Biochemist: The target is a 2,3-dihydroxybenzoate-2,3-dehydrogenase sequence from Gammaproteobacteria, possibly a single domain of the enzyme.

Target: MDVADAAQVAQVCQRLLAETERLDVLVNAAGILRMGATDQLSKEDWQQTFAVNVGGAFNLFQQTMNQFRRQRGGAIVTVASDAAHTPRIGMSAYGASKAALKSLALSVGLELAGSGVRCNVVSPGSTDTDMQRTLWVSDDAEEQRIRGFWRAV

Starting 66-residue minibinder: SSIPELLPNLKDQLQSEVPPSYRVEIDQLKDPNLYEARVIMPSGGVIRFRITANKKRRTMEVERIN

Where is the site?

Structural biologist: It includes the target's L33–M35 strand, the stretch through S42, and a patch around S81, R88, I89, M91 and Y94. Every structure and binding outcome here is computed, not measured.

Biochemist: In the binder's first helix, D12 rests against target R88, while Q13 hydrogen-bonds to target S81 and R88 and touches M91. What's the likely effect of D12P+Q13R?

Structural biologist: Likely a large loss in binding, with no reliable bound arrangement. Proline could disrupt the helix, and arginine could repel target R88; either might be responsible.

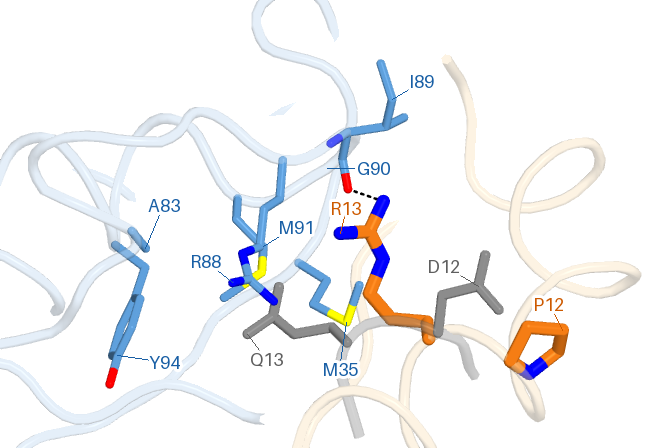
D12P+Q13R near target R88 and M91, with old side chains gray, new ones orange and target residues blue. Throughout, dashed lines are the polar contacts of just the one model drawn; the text follows the consensus of the predictions, so the two can differ.

Biochemist: L14, in the same helix, leans on target W150. With L14V, would the binder hold more firmly?

Structural biologist: No, far less firmly in the prediction, which finds no convincing complex. Valine is shorter and less suited to helices, so packing or the helix itself may suffer.

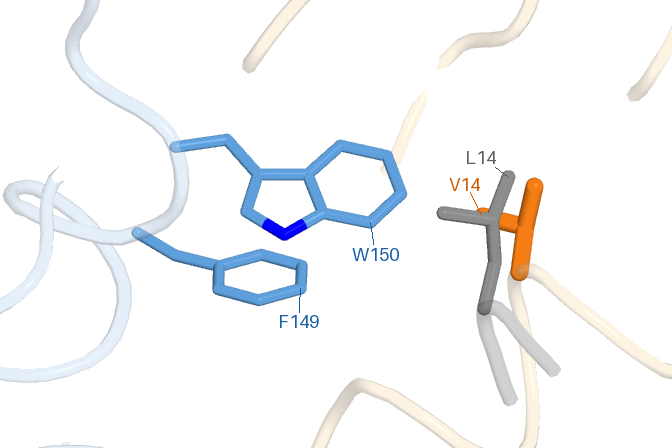
L14V beside target F149 and W150.

Biochemist: The binder's loop residue P19 touches target I146. Does P19N reduce the hold?

Structural biologist: No, the predicted hold is about the same. Asparagine lies against target W136 and hydrogen-bonds to its backbone, while its own backbone bonds to target E142. Binder S43 loses its bond to target E143, among other changes, so gains and losses may cancel. Proline stays.

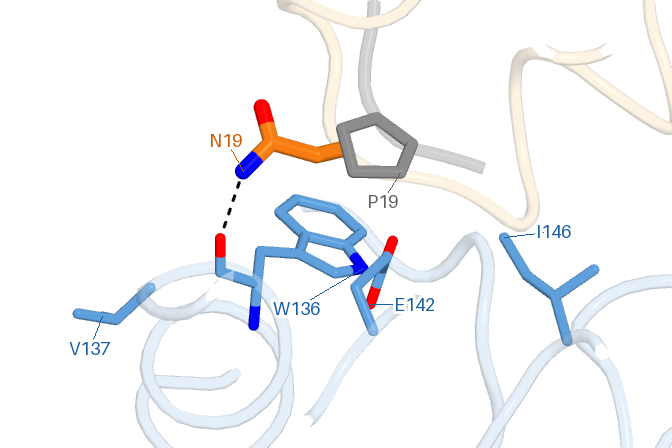
P19N with target W136, E142 and I146.

Biochemist: In another binder loop, R57 hydrogen-bonds to the backbone of target Q40 and L41 and touches S42. What does R57T do to binding?

Structural biologist: It sharply weakens predicted binding, leaving no dependable placement. Threonine probably lacks the reach or positive charge that suits those backbone oxygens.

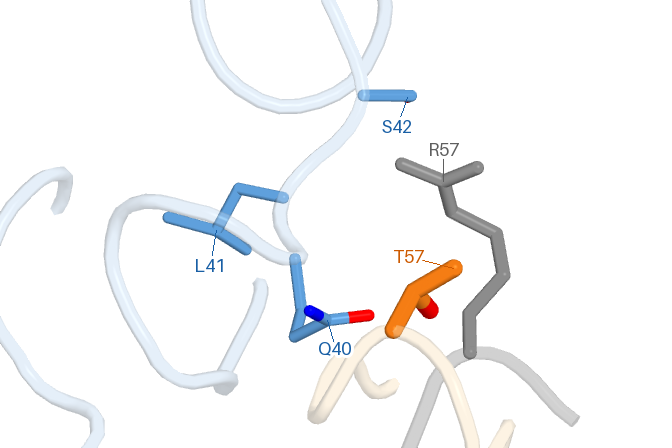
R57T beside target Q40, L41 and S42.

Biochemist: The binder's helical E17 hydrogen-bonds to target S81 and touches F149, and its strand residue E61 forms a salt bridge with target R34. What's the likely effect of E17K+E61S?

Structural biologist: Likely a large loss, with no credible docked structure. Lysine cannot accept a hydrogen bond as glutamate does, and serine cannot form the salt bridge, but their effects can't be separated.

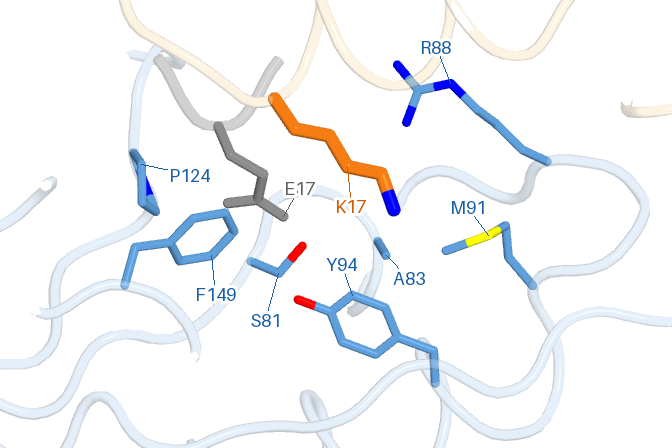
E17K near target S81, R88 and F149.

Biochemist: Would Q13I, replacing the glutamine that bonds to target S81 and R88, make the binder hold more firmly?

Structural biologist: No, about as firmly, by prediction. Isoleucine gives up those bonds and nestles against target A83 and M91, so nonpolar packing seems to compensate. The swap isn't kept.

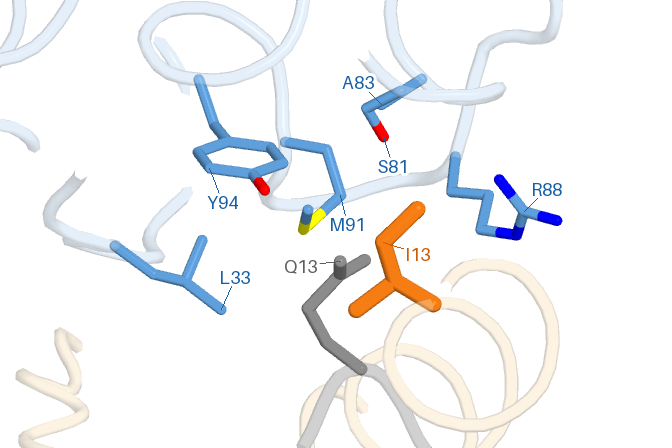
Q13I among target S81, A83, R88 and M91.

Biochemist: The binder's helical N9 hydrogen-bonds to the backbone of target I89, and its loop residue V18 contacts target I146. Does N9S+V18T reduce the hold?

Structural biologist: No, the predicted hold becomes firmer, and both swaps enter the working design. Serine keeps the backbone bond and also fits against I89, while threonine meets target W136. The smaller serine may let the helix sit closer, though neither swap can take sole credit.

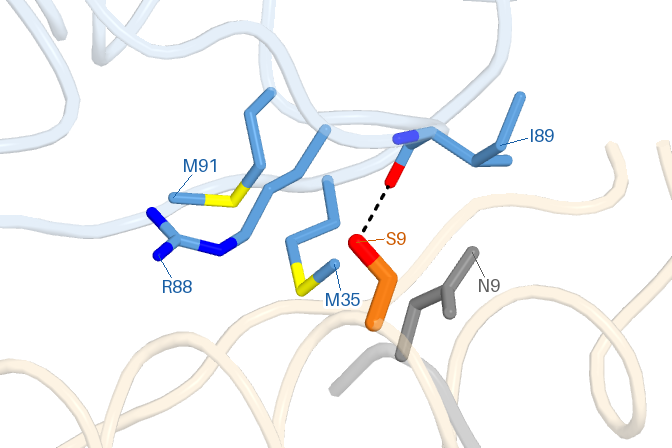
N9S beside target R88, I89 and M91.

Biochemist: Back at binder R57, which reaches the backbone around target Q40, what does R57Y do to binding?

Structural biologist: It greatly weakens predicted binding, and no trustworthy complex emerges. Tyrosine is large but rigid and uncharged, so bulk alone apparently cannot replace arginine.

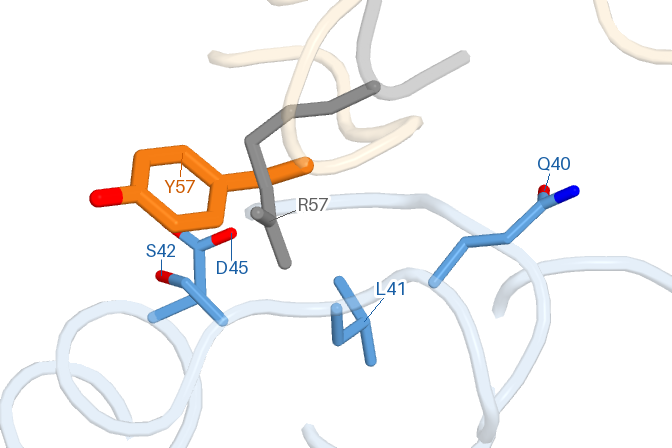
R57Y near target Q40, L41 and S42.

Biochemist: Binder Q13 still bonds to target S81 and R88 and lies against R88 and M91. What's the likely effect of Q13H?

Structural biologist: Likely a gain, and it joins the working design. Histidine settles against target M91 and Y94, and binder E17 gains a hydrogen bond to the backbone of target D82. A flat ring may fit this partly nonpolar patch better than glutamine or branched isoleucine.

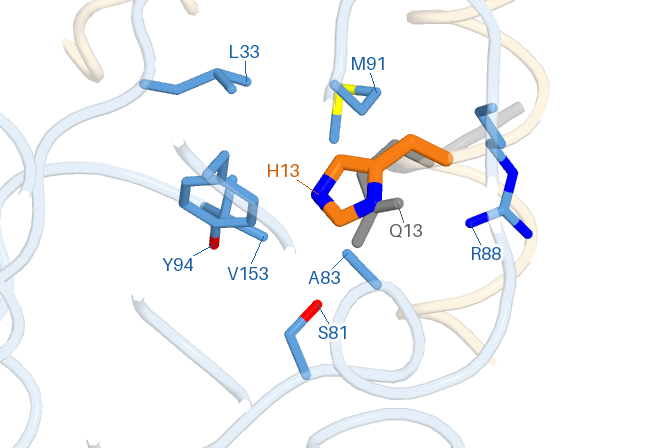
Q13H among target S81, R88, M91 and Y94.

Biochemist: Binder R57 now bonds to the backbone of target Q40 and touches S42. Would R57K hold more firmly?

Structural biologist: No, the model has it about as firm, so arginine stays. Lysine only grazes Q40. Given threonine and tyrosine, I infer that a long, flexible, positive side chain matters more than the exact hydrogen bond.

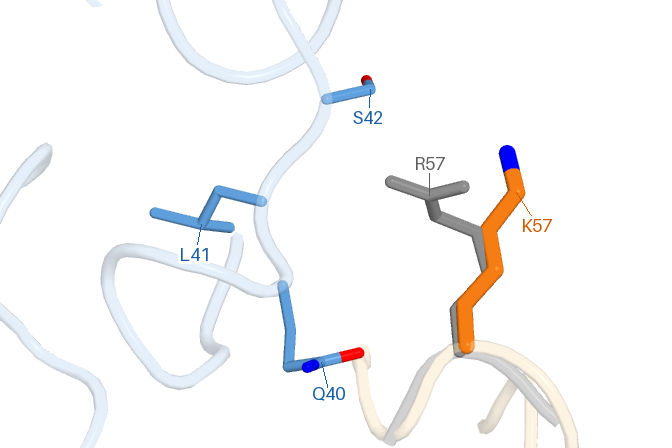
R57K beside target Q40, L41 and S42.

Biochemist: Binder H13 sits against target M91 and Y94. Does H13F reduce the hold?

Structural biologist: No, the predicted hold is essentially unaffected. Phenylalanine keeps those neighbors and adds target L33 and A83 without a net benefit. The ring shape seems to count more than histidine's nitrogens. The working design keeps histidine.

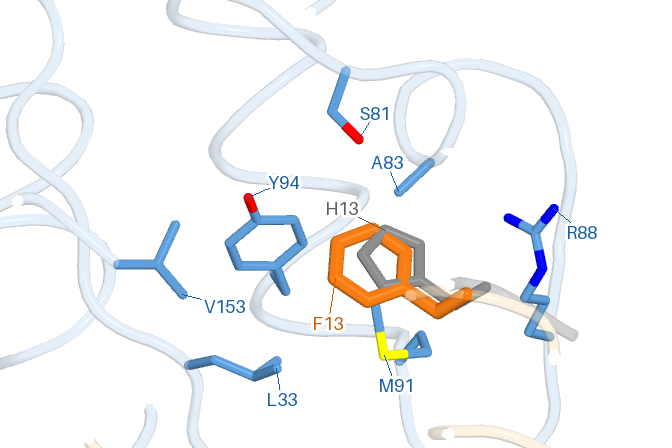
H13F among target L33, A83, M91 and Y94.

Biochemist: Binder M60 pairs backbone to backbone with target M35 and presses against it, next to the salt bridge from binder E61 to target R34. What does M60R+E61S do?

Structural biologist: It severely weakens predicted binding, with no well-defined complex. The pair puts a charge beside a greasy methionine and removes R34's partner. E61S has now appeared in two heavy losses, but never alone, so its share is uncertain.

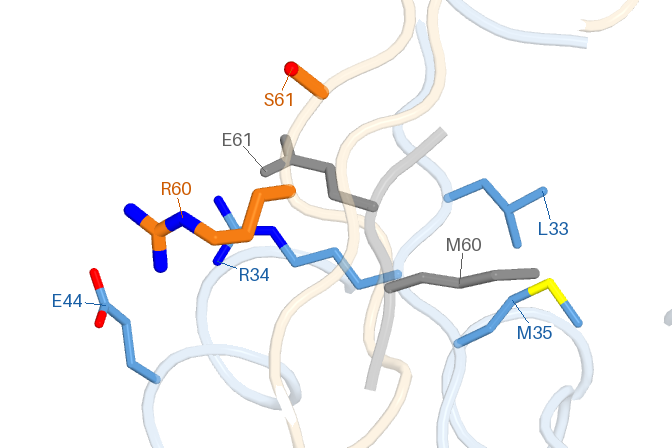
M60R+E61S along target L33, R34 and M35.

Biochemist: P8, in the binder's first helix, has no consistent target contact. What's the likely effect of P8A?

Structural biologist: Likely a gain, and the working design takes it. Alanine has no lasting contact either, and binder H13 even loses touch with target Y94, so contacts don't explain this. Replacing proline may steady the helix that carries binder S9, D12 and H13.

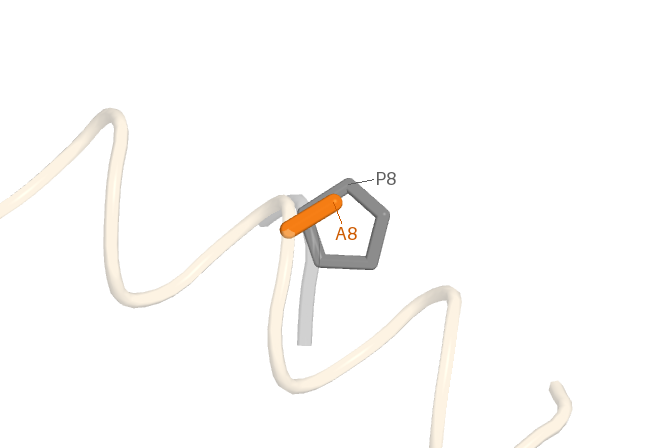
P8A, with no target residue close enough to be drawn.

Biochemist: The binder's helical L6 touches target G36 and I89, while its strand residue R64 now has no stable target contact. Would L6Y+R64W hold more firmly?

Structural biologist: No, much less firmly, according to the prediction. Tyrosine keeps leucine's neighbors, adds target G90 and bonds to the backbone of target A37; tryptophan lies against target R147 and R151. These added contacts don't account for the loss. Either bulky ring might strain the fit.

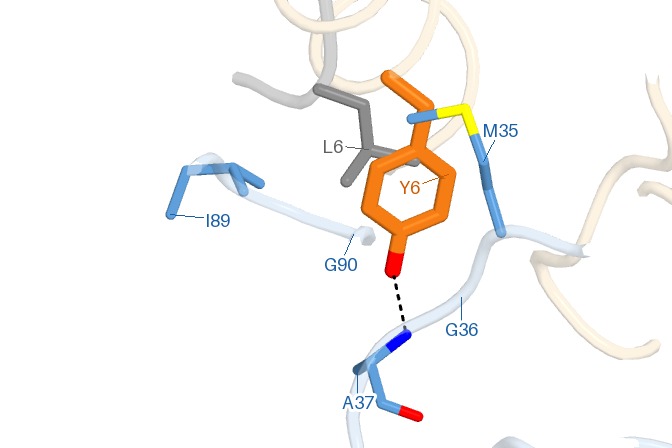
L6Y near target G36, A37, I89 and G90.

Biochemist: Does M60L, at the binder position that pairs with and leans on target M35, reduce the hold?

Structural biologist: No, the computed hold is about unchanged. Leucine preserves the backbone pairing and the packing, suggesting that a similarly sized nonpolar side chain suffices. Methionine stays.

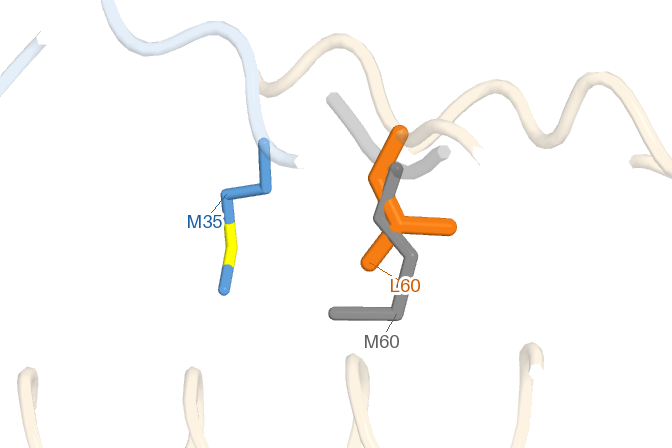
M60L against target M35.

Biochemist: Binder L6 rests on target G36 and I89, and binder D12 now forms a salt bridge with target R88. What does L6S+D12E do?

Structural biologist: It weakens predicted binding greatly, and the binder has no reliable position. Serine removes nonpolar bulk, while glutamate keeps the charge but lengthens its reach. I suspect the serine more, though neither is isolated.

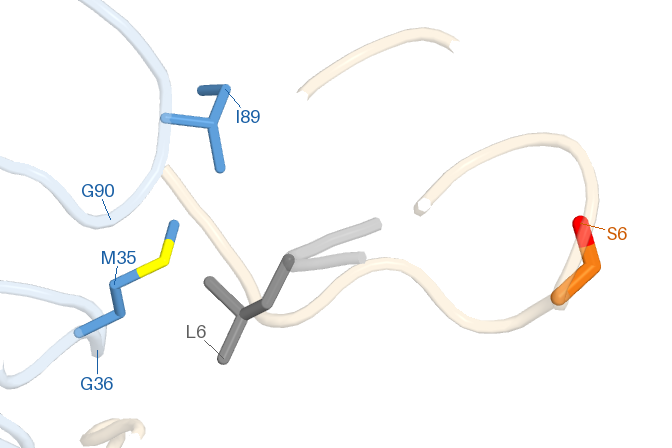
L6S near target M35, G36 and I89.

Biochemist: Which design comes out best?

Structural biologist: The one carrying P8A+N9S+Q13H+V18T, predicted to bind far better than the start, with a confidently modelled interface.

Final sequence: SSIPELLASLKDHLQSETPPSYRVEIDQLKDPNLYEARVIMPSGGVIRFRITANKKRRTMEVERIN

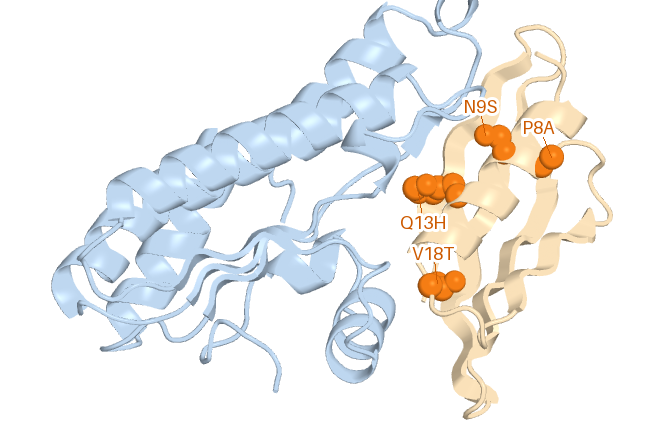
The final complex, with the target pale blue, the binder pale orange and side chains that differ from the start as orange spheres.

Biochemist: So what does this target want from a binder?

Structural biologist: The predictions favor a strand and a helix working together. On the strand, binder M60 and V62 pair with the backbone of target M35 and L33, with methionine or leucine serving at 60. Binder T59 covers target Q40 and L41, and nearby position 57 needs arginine or lysine.

On the helix, the favored design has leucines at 6 and 10 against target G36, I89 and M35, serine at 9 bonding to target I89, aspartate at 12 facing target R88, and glutamate at 17 bonding to target S81 and D82. Position 13 does best with histidine or phenylalanine against target M91, and position 8 prefers alanine to proline.

The predictions argue against valine at binder position 14 and threonine or tyrosine at 57. Changes at 6, 12, 17, 61 and 64, and arginine at 13 or 60, call for caution, though those losses all come from paired swaps. Extra contacts alone don't ensure better predicted binding.